# Mutations in a minibinder against a DUF86 domain-containing protein

The target was a bacterial DUF86 domain-containing protein.

Target sequence: MRPKRTPRTLEQIGDAASFVLSVTEGKTLADYAADRLLRQAVERNLEIIGEAVGRLGRDAPETVSRLSEHERIMAFRNVLIHGYDLVDDELVWDTIKTKLPVLLSEVDALLKERSR

Starting binder sequence: ERKKTYVELLDQILVLRWELQKLAEKDPSLNPTVEEIMRGFAKGIRIYKSNPEKREETLEFLRKLLEKAEEEVEKAQ

A model of the two together, with the target as the first chain:
């Protein structure tokens, strides 16, 4: 029987998304742009999220299709790894504010379904 | 109708860049076309950020380049 990697992968996504939302709470784009340590921490966790979403897409395509922005999240990781000249603080900030909360909600719902 | 904002364009460029790279991996003859498009995206983004007086002109350039990139992806499907 294959190991149950899907719940662990979903937990990894949720943990990293929660971290990014926590460390950016109450901050503005200007705060983010001015804080190199914060930017690097956020970027690292967005890479973790994108890699984990990619693994989920290979291991459980029906599950990943329920993450509404999964393609954009994976593509964002690609830019962080291979196209850093395209990394833009406005784009990162938009991703945090408009996509991570939805992603976390979707992940939490999927984890609740699997624990029943 | 509604013109895409800068952030909306960046979001779509992000996805199209990945798709274009995948196409060039499968068909290396596309490398020159994909590279030209990628350089155009990088140039437009650089100009937008460093030249506030050229922002609308630069956004129109990026919008047209995005349309070209979408056509290349569609042709490969």
């Amino acid at each position: 029987m294959r190991p149950k990697r899907t719940p662990r992968t979903l937990e990894q996504i949720g943990d990293a998304a929660s971290f990014v939302l926590s460390v950016t709470e109450g901050k503005t784009l200007a705060d983010y742009a001015a804080d190199r340590l914060l930017r690097q921490a956020v970027e690292r966790n967005l890479e973790i999220i994108g890699e984990a979403v990619g693994r989920l897409g290979r291991d459980a395509p029906e599950t990943v299709s329920r993450l509404s922005e999964h393609e954009r999240i994976m593509a964002f990781r690609n830019v962080l790894i291979h196209g850093y000249d395209l990394v833009d603080d406005e784009l990162v900030w938009d991703t945090i504010k408009t996509k991570l909360p939805v992603l976390l909600s979707e992940v939490d719902a999927l984890l609740k379904e699997r624990s029943r | 109708e509604r013109k895409k904002t800068y952030v909306e364009l960046l979001d779509q460029i992000l996805v199209l860049r990945w798709e274009l790279q995948k196409l060039a991996e499968k068909d290396p003859s596309l490398n020159p076309t994909v590279e030209e498009i990628m350089r155009g995206f990088a140039k437009g983004i650089r100009i937008y950020k460093s030249n506030p007086e050229k922002r609308e002109e630069t956004l129109e350039f990026l919008r047209k380049l995005l349309e070209k990139a979408e056509e290349e992806v569609e042709k490969a499907q």

All structures and outcomes described here were computed rather than measured, and real binding may differ.

1. Against the starting design, which served as the first template, L to F at binder position 10 likely lost on binding. Neither design could be placed reliably on the target, so no contact explained the cost of an aromatic ring at this site in helix 1.

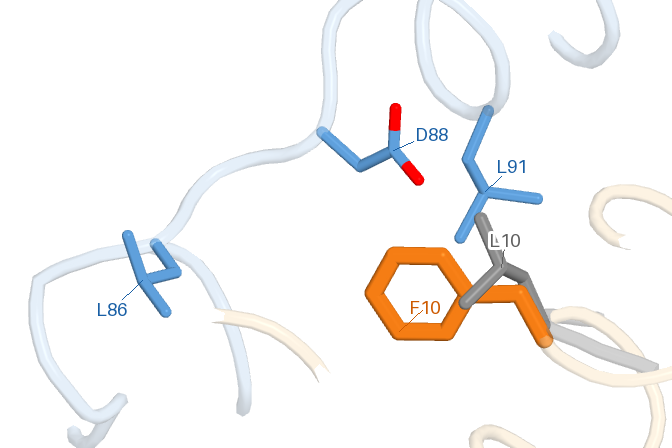
L to F at position 10, with the old side chain in gray, the new one in orange and target residues L86, D88 and L91 in blue. Here and below, any dashes link polar atoms that lie close in one sampled model; only those that persist from model to model count as bonds in the text.

2. With L to N at position 10 and K to N at position 49, in helix 2, predicted binding trailed that of the template. Amides replaced a hydrophobic side chain and a positive charge, but the binding geometry was uncertain and their effects could not be separated.

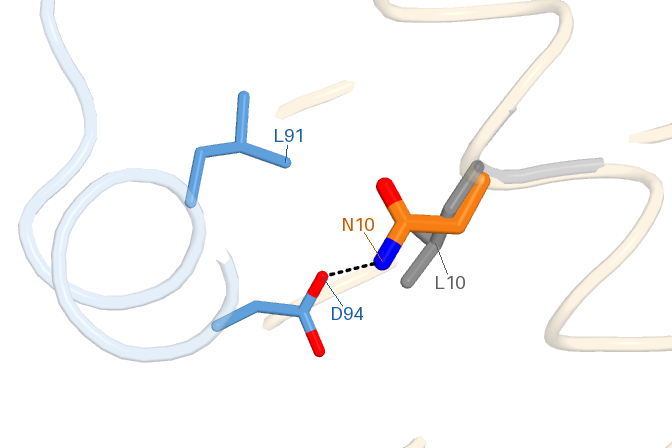
L to N at position 10 near target L91 and D94, with the old binder overlaid on the new pose.

3. Y to H at position 6 likely made a poorer binder than the template. Histidine offered helix 1 a smaller, more polar ring, but without a dependable model of the complex the cause remained open.

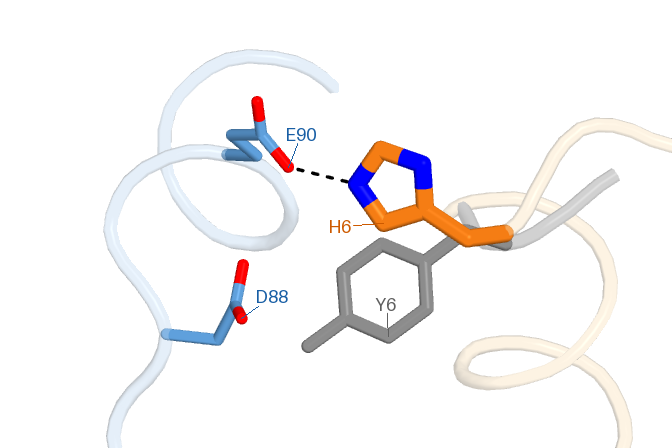
Y to H at position 6, with target D88 and E90.

4. With D to E at position 11, in helix 1, the binder was predicted to hold the target less tightly. The charge was preserved, which suggested that side-chain length mattered, although no contacts could be assigned.

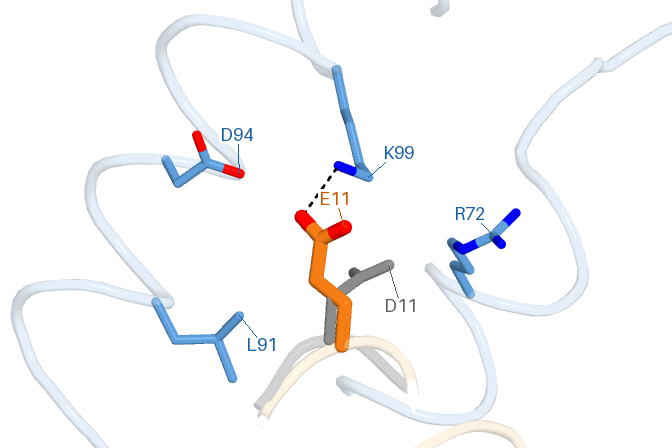
D to E at position 11, with target R72, L91, D94 and K99.

5. V to R at position 7 and L to K at position 14 lowered the binder's computed affinity. Two hydrophobic side chains of helix 1 became positively charged. The placement was again unreliable, and neither mutation could be blamed alone.

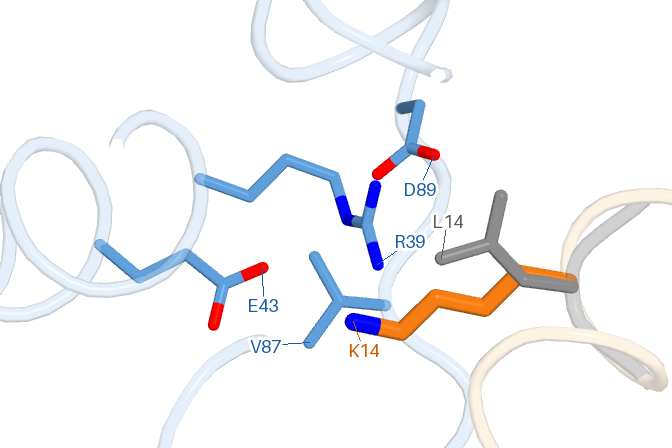
L to K at position 14 near target R39, E43, V87 and D89, with the old binder overlaid on the new pose.

6. Against the template, R to E at position 17 likely tied on binding. This charge reversal in helix 1 left the complex poorly defined and was not kept.

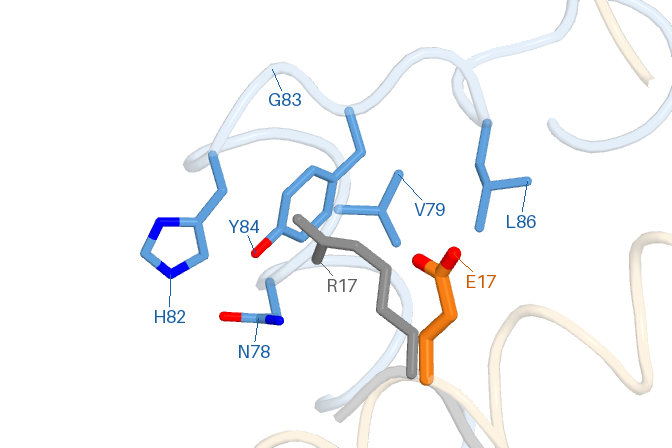
R to E at position 17, with target N78, V79, H82 and L86.

7. Predicted binding by the variant with L to D at position 14 fell short of the template's. Aspartate removes hydrophobic surface and is poor at forming helices. Either property might have contributed, but there were no trustworthy contacts to examine.

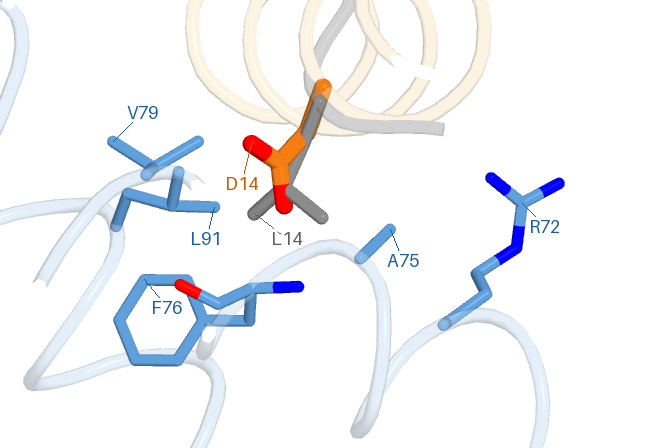
L to D at position 14, with target R72, A75, F76, V79 and L91.

8. A to G at position 42 left the binder likely on par with the template. Removing a methyl group from helix 2 did not resolve its placement, and the starting design remained the template.

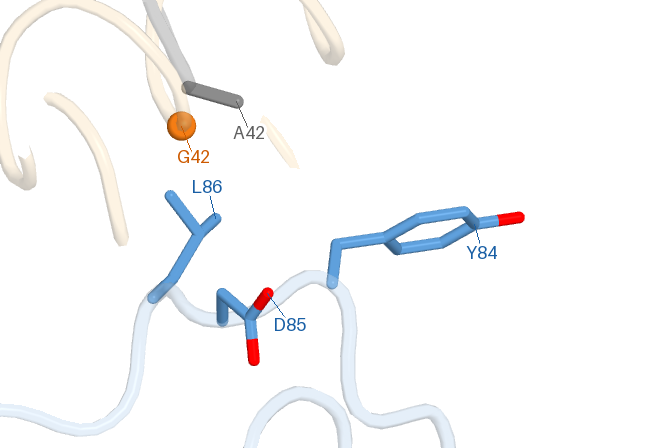
A to G at position 42, with target Y84, D85 and L86.

9. With F to Y at position 41, the binder was predicted to bind far more tightly. The complex became well defined, with this helix 2 tyrosine resting against target L86. The only addition was a hydroxyl, and no hydrogen bond from it to the target was seen, so the contacts did not fully explain the gain. This variant became the template.

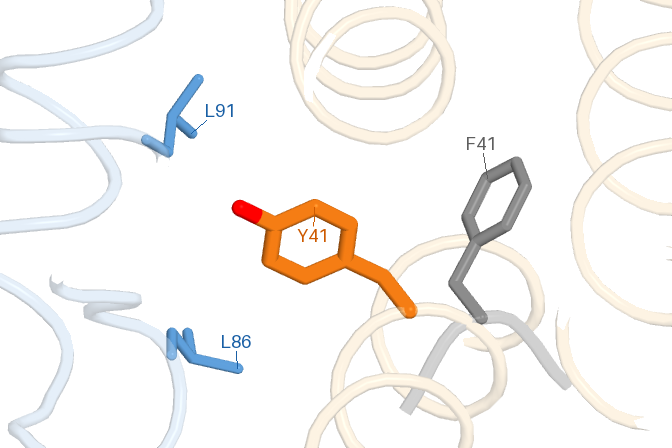
F to Y at position 41, with target L86 and L91.

10. V to K at position 7 and D to E at position 11 rendered the binder far weaker in the model. In the template, V7 lay against target E90, L91 and D94, while D11 formed a salt bridge with target R72. The variant no longer had a reliable placement. Lysine might seem suited to the nearby acids, but the pair probably disturbed valine's close packing, the salt bridge's geometry, or both.

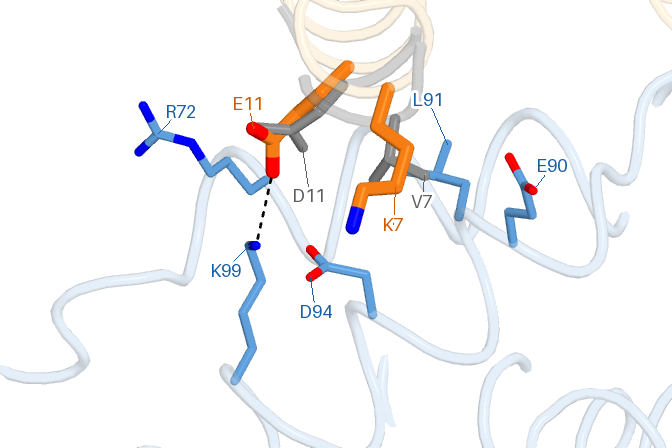
V to K at position 7 and D to E at position 11, with target R72, E90, L91 and D94.

11. Against the template, R to Q at position 17 with M to Q at position 38 likely tied on binding. Position 17 lost its hydrogen bond to target N78. In helix 2, Q38 grazed only target L86, where methionine had also brushed V79. Binder Q21 gained a hydrogen bond to target N78, and binder L14 met target A75 and F76, perhaps in compensation. Neither mutation was kept.

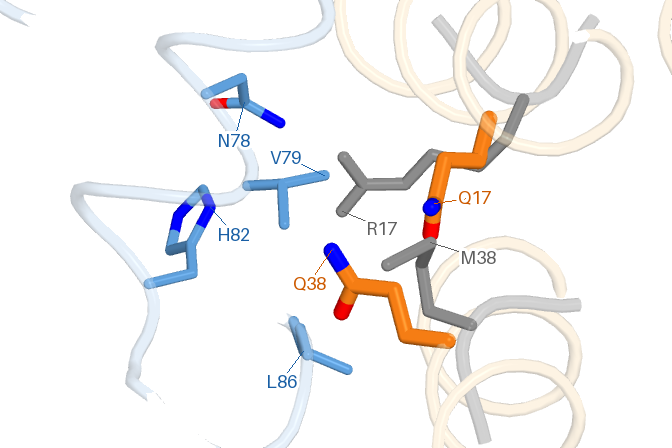
R to Q at position 17 and M to Q at position 38, with target N78, V79, H82 and L86.

12. Predicted binding by the variant with M to T at position 38 far surpassed that of the template. Methionine had only skimmed target V79 and L86, whereas threonine settled against L86. Binder Y41 gained a hydrogen bond to the backbone of that leucine, and binder L14 reached target A75 and F76. The compact, branched side chain may have let both helices seat better. This variant became the template.

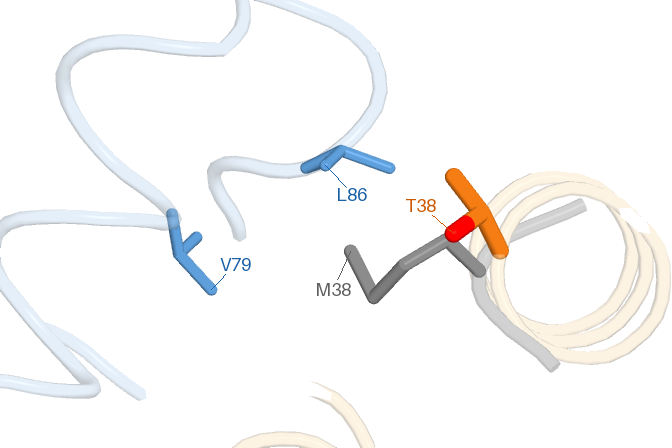
M to T at position 38, with target V79 and L86.

13. W to Y at position 18 likely made a better binder than the template. Both rings lay against target M74, A75 and N78 from helix 1. Elsewhere, binder L14, T38 and A42 gained contacts with target R72, H82 and D85, respectively, although binder Y41 lost its hydrogen bond to the target backbone. The smaller ring plausibly allowed a closer overall fit, and it was carried forward.

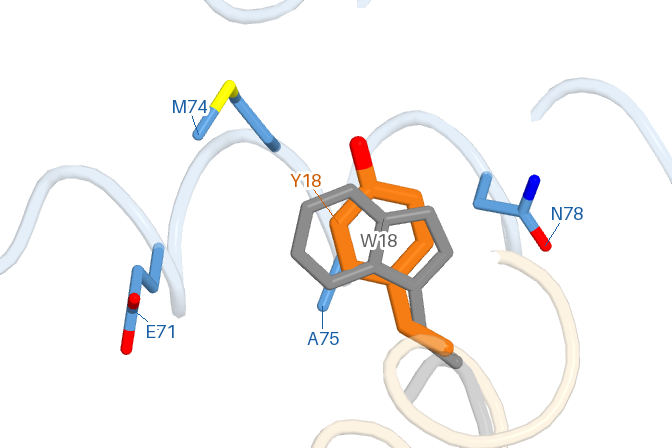
W to Y at position 18, with target E71, M74, A75 and N78.

14. With E to R at position 19, the binder was expected to bind about as tightly as the template. Glutamate had made no lasting contact from this helix 1 site. Arginine formed a salt bridge with target E71, which binder Y18 also reached, and binder K49 paired with target E90. Competition from water may have limited the value of these ion pairs. The template was unchanged.

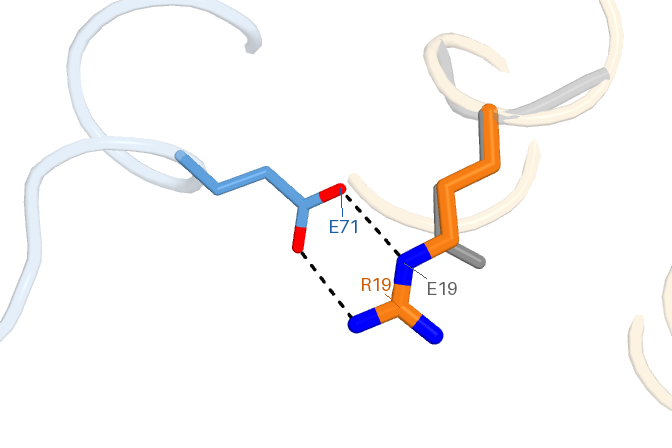
E to R at position 19, with target E71.

15. A to L at position 42 sharply reduced the binder's computed affinity. Leucine kept alanine's contact with target D85 and added L86, and the hydrogen bond from binder Y41 returned. However, binder L14 lost its packing against target R72, A75 and F76. Extra bulk on helix 2 probably levered helix 1 away from that patch, and alanine was retained.

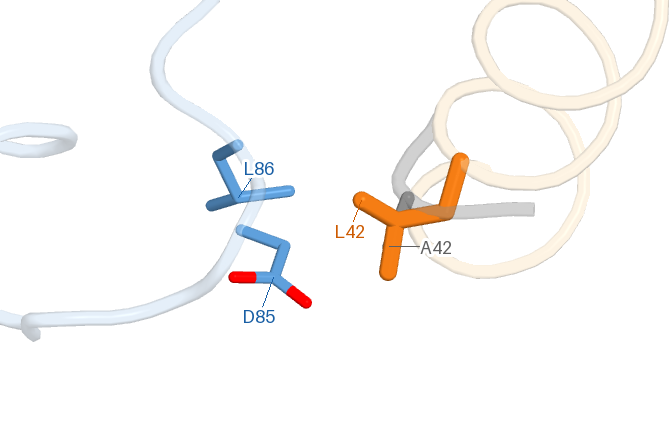
A to L at position 42, with target D85 and L86.

16. Against the template, L to M at position 14 with E to R at position 19 likely won on binding. Methionine kept leucine's contacts with target A75, F76, V79 and L91 but gave up R72, while binder R19 again paired with target E71. Because the arginine alone had tied, the gain pointed to methionine, at least in this combination. Its flexible chain may have conformed better to the hydrophobic patch. Both mutations entered the template.

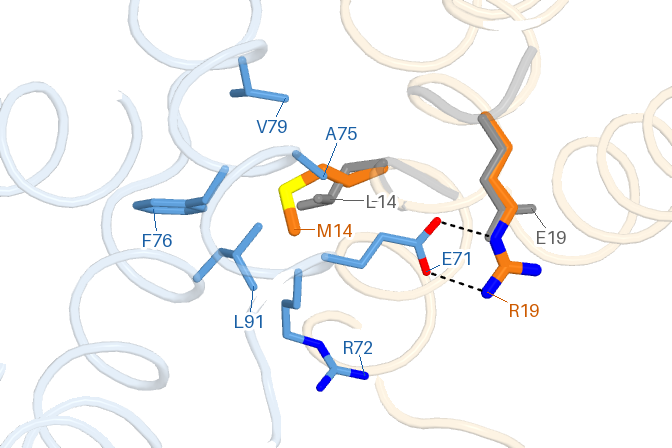
L to M at position 14 and E to R at position 19, with target E71, R72, A75, F76, V79 and L91.

17. Modelled binding by the variant with L to V at position 10 trailed that of the template. Leucine had rested against target D88, whereas valine only grazed target L91. Binder V7 lost target L91 and binder I45 lost target L86, although binder D11 and M14 gained contacts. Valine seemed too short to support the surrounding packing and was not kept.

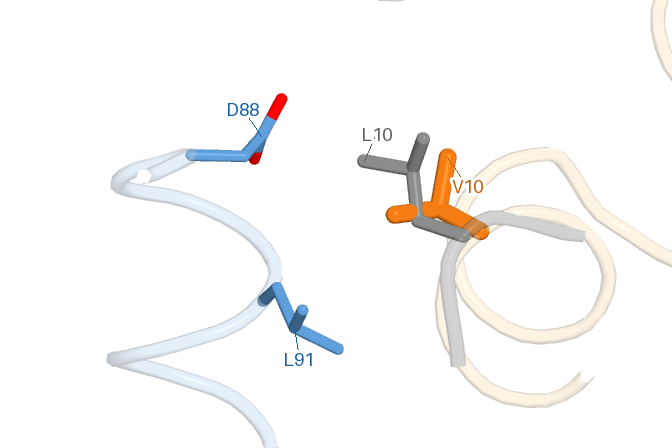
L to V at position 10, with target D88 and L91.

18. R to K at position 39 left the binder likely on par with the template. Neither side chain engaged the target steadily from this helix 2 site, and the charge was conserved. A new contact between binder D11 and target L91 brought no evident benefit, and arginine stayed.

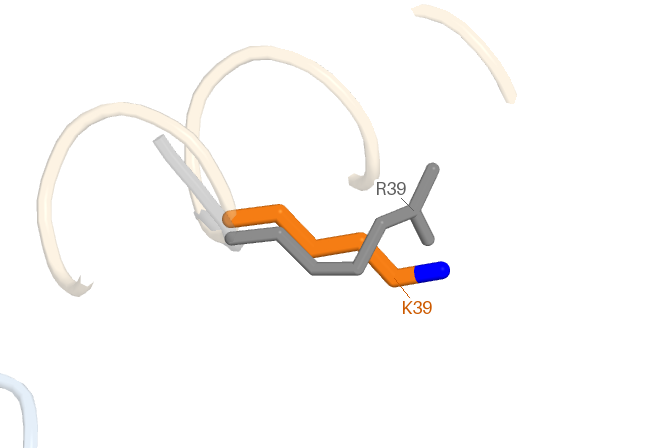
R to K at position 39, with no target residue near enough to be drawn.

19. With Y to R at position 41, the binder was predicted to bind less tightly. Tyrosine's packing against target L86 gave way to a salt bridge with target D85, and binder R17 and K49 paired with target D85 and D88, respectively. Meanwhile, binder R17, T38 and A42 lost their respective contacts with target N78, L86 and D85. The added ion pairs apparently could not replace the lost packing and hydrogen bond, and tyrosine was retained.

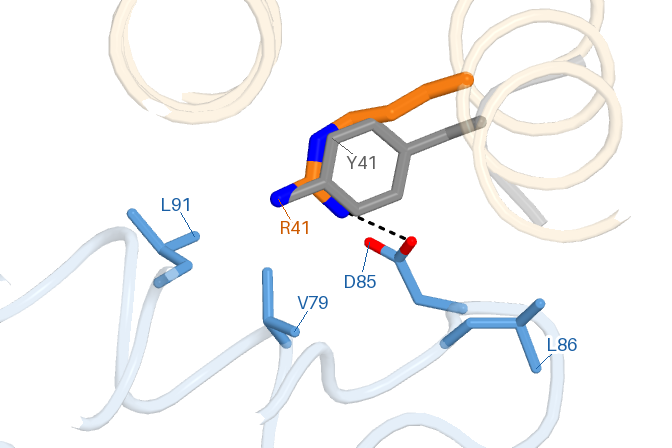
Y to R at position 41, with target V79, D85, L86 and L91.

The best design was variant 16, with a confidently modelled interface and predicted binding far better than at the start. It carried L to M at position 14, W to Y at position 18, E to R at position 19, M to T at position 38 and F to Y at position 41.

Final binder sequence: ERKKTYVELLDQIMVLRYRLQKLAEKDPSLNPTVEEITRGYAKGIRIYKSNPEKREETLEFLRKLLEKAEEEVEKAQ

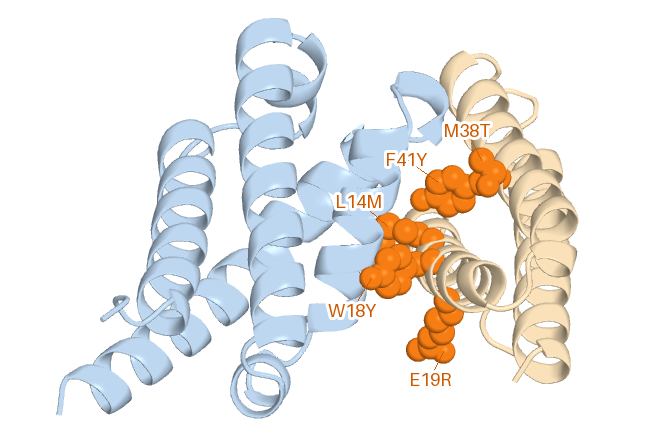
The final complex, with the target in pale blue, the binder in pale orange and side chains that differ from the start as orange spheres.

The predictions favored a binder that seated two helices together. On helix 2, this meant tyrosine at 41 and compact threonine at 38 against target L86, supported by binder I45, with a small residue at 42 beside target D85. On helix 1, it meant flexible, hydrophobic methionine at 14 against target A75, F76, V79 and L91, and tyrosine rather than tryptophan at 18. Binder Y6, V7 and L10 covered the target surface around D88, E90 and L91, and a short acid at 11 paired with target R72.

Other polar contacts, from binder R17 and Q21 to target N78 and from binder R19 to target E71, seemed less decisive. The predictions disfavored bulk at 42, charge at 14, histidine at 6, a longer acid at 11, every replacement tried for leucine at 10, and trading the ring at 41 for a salt bridge.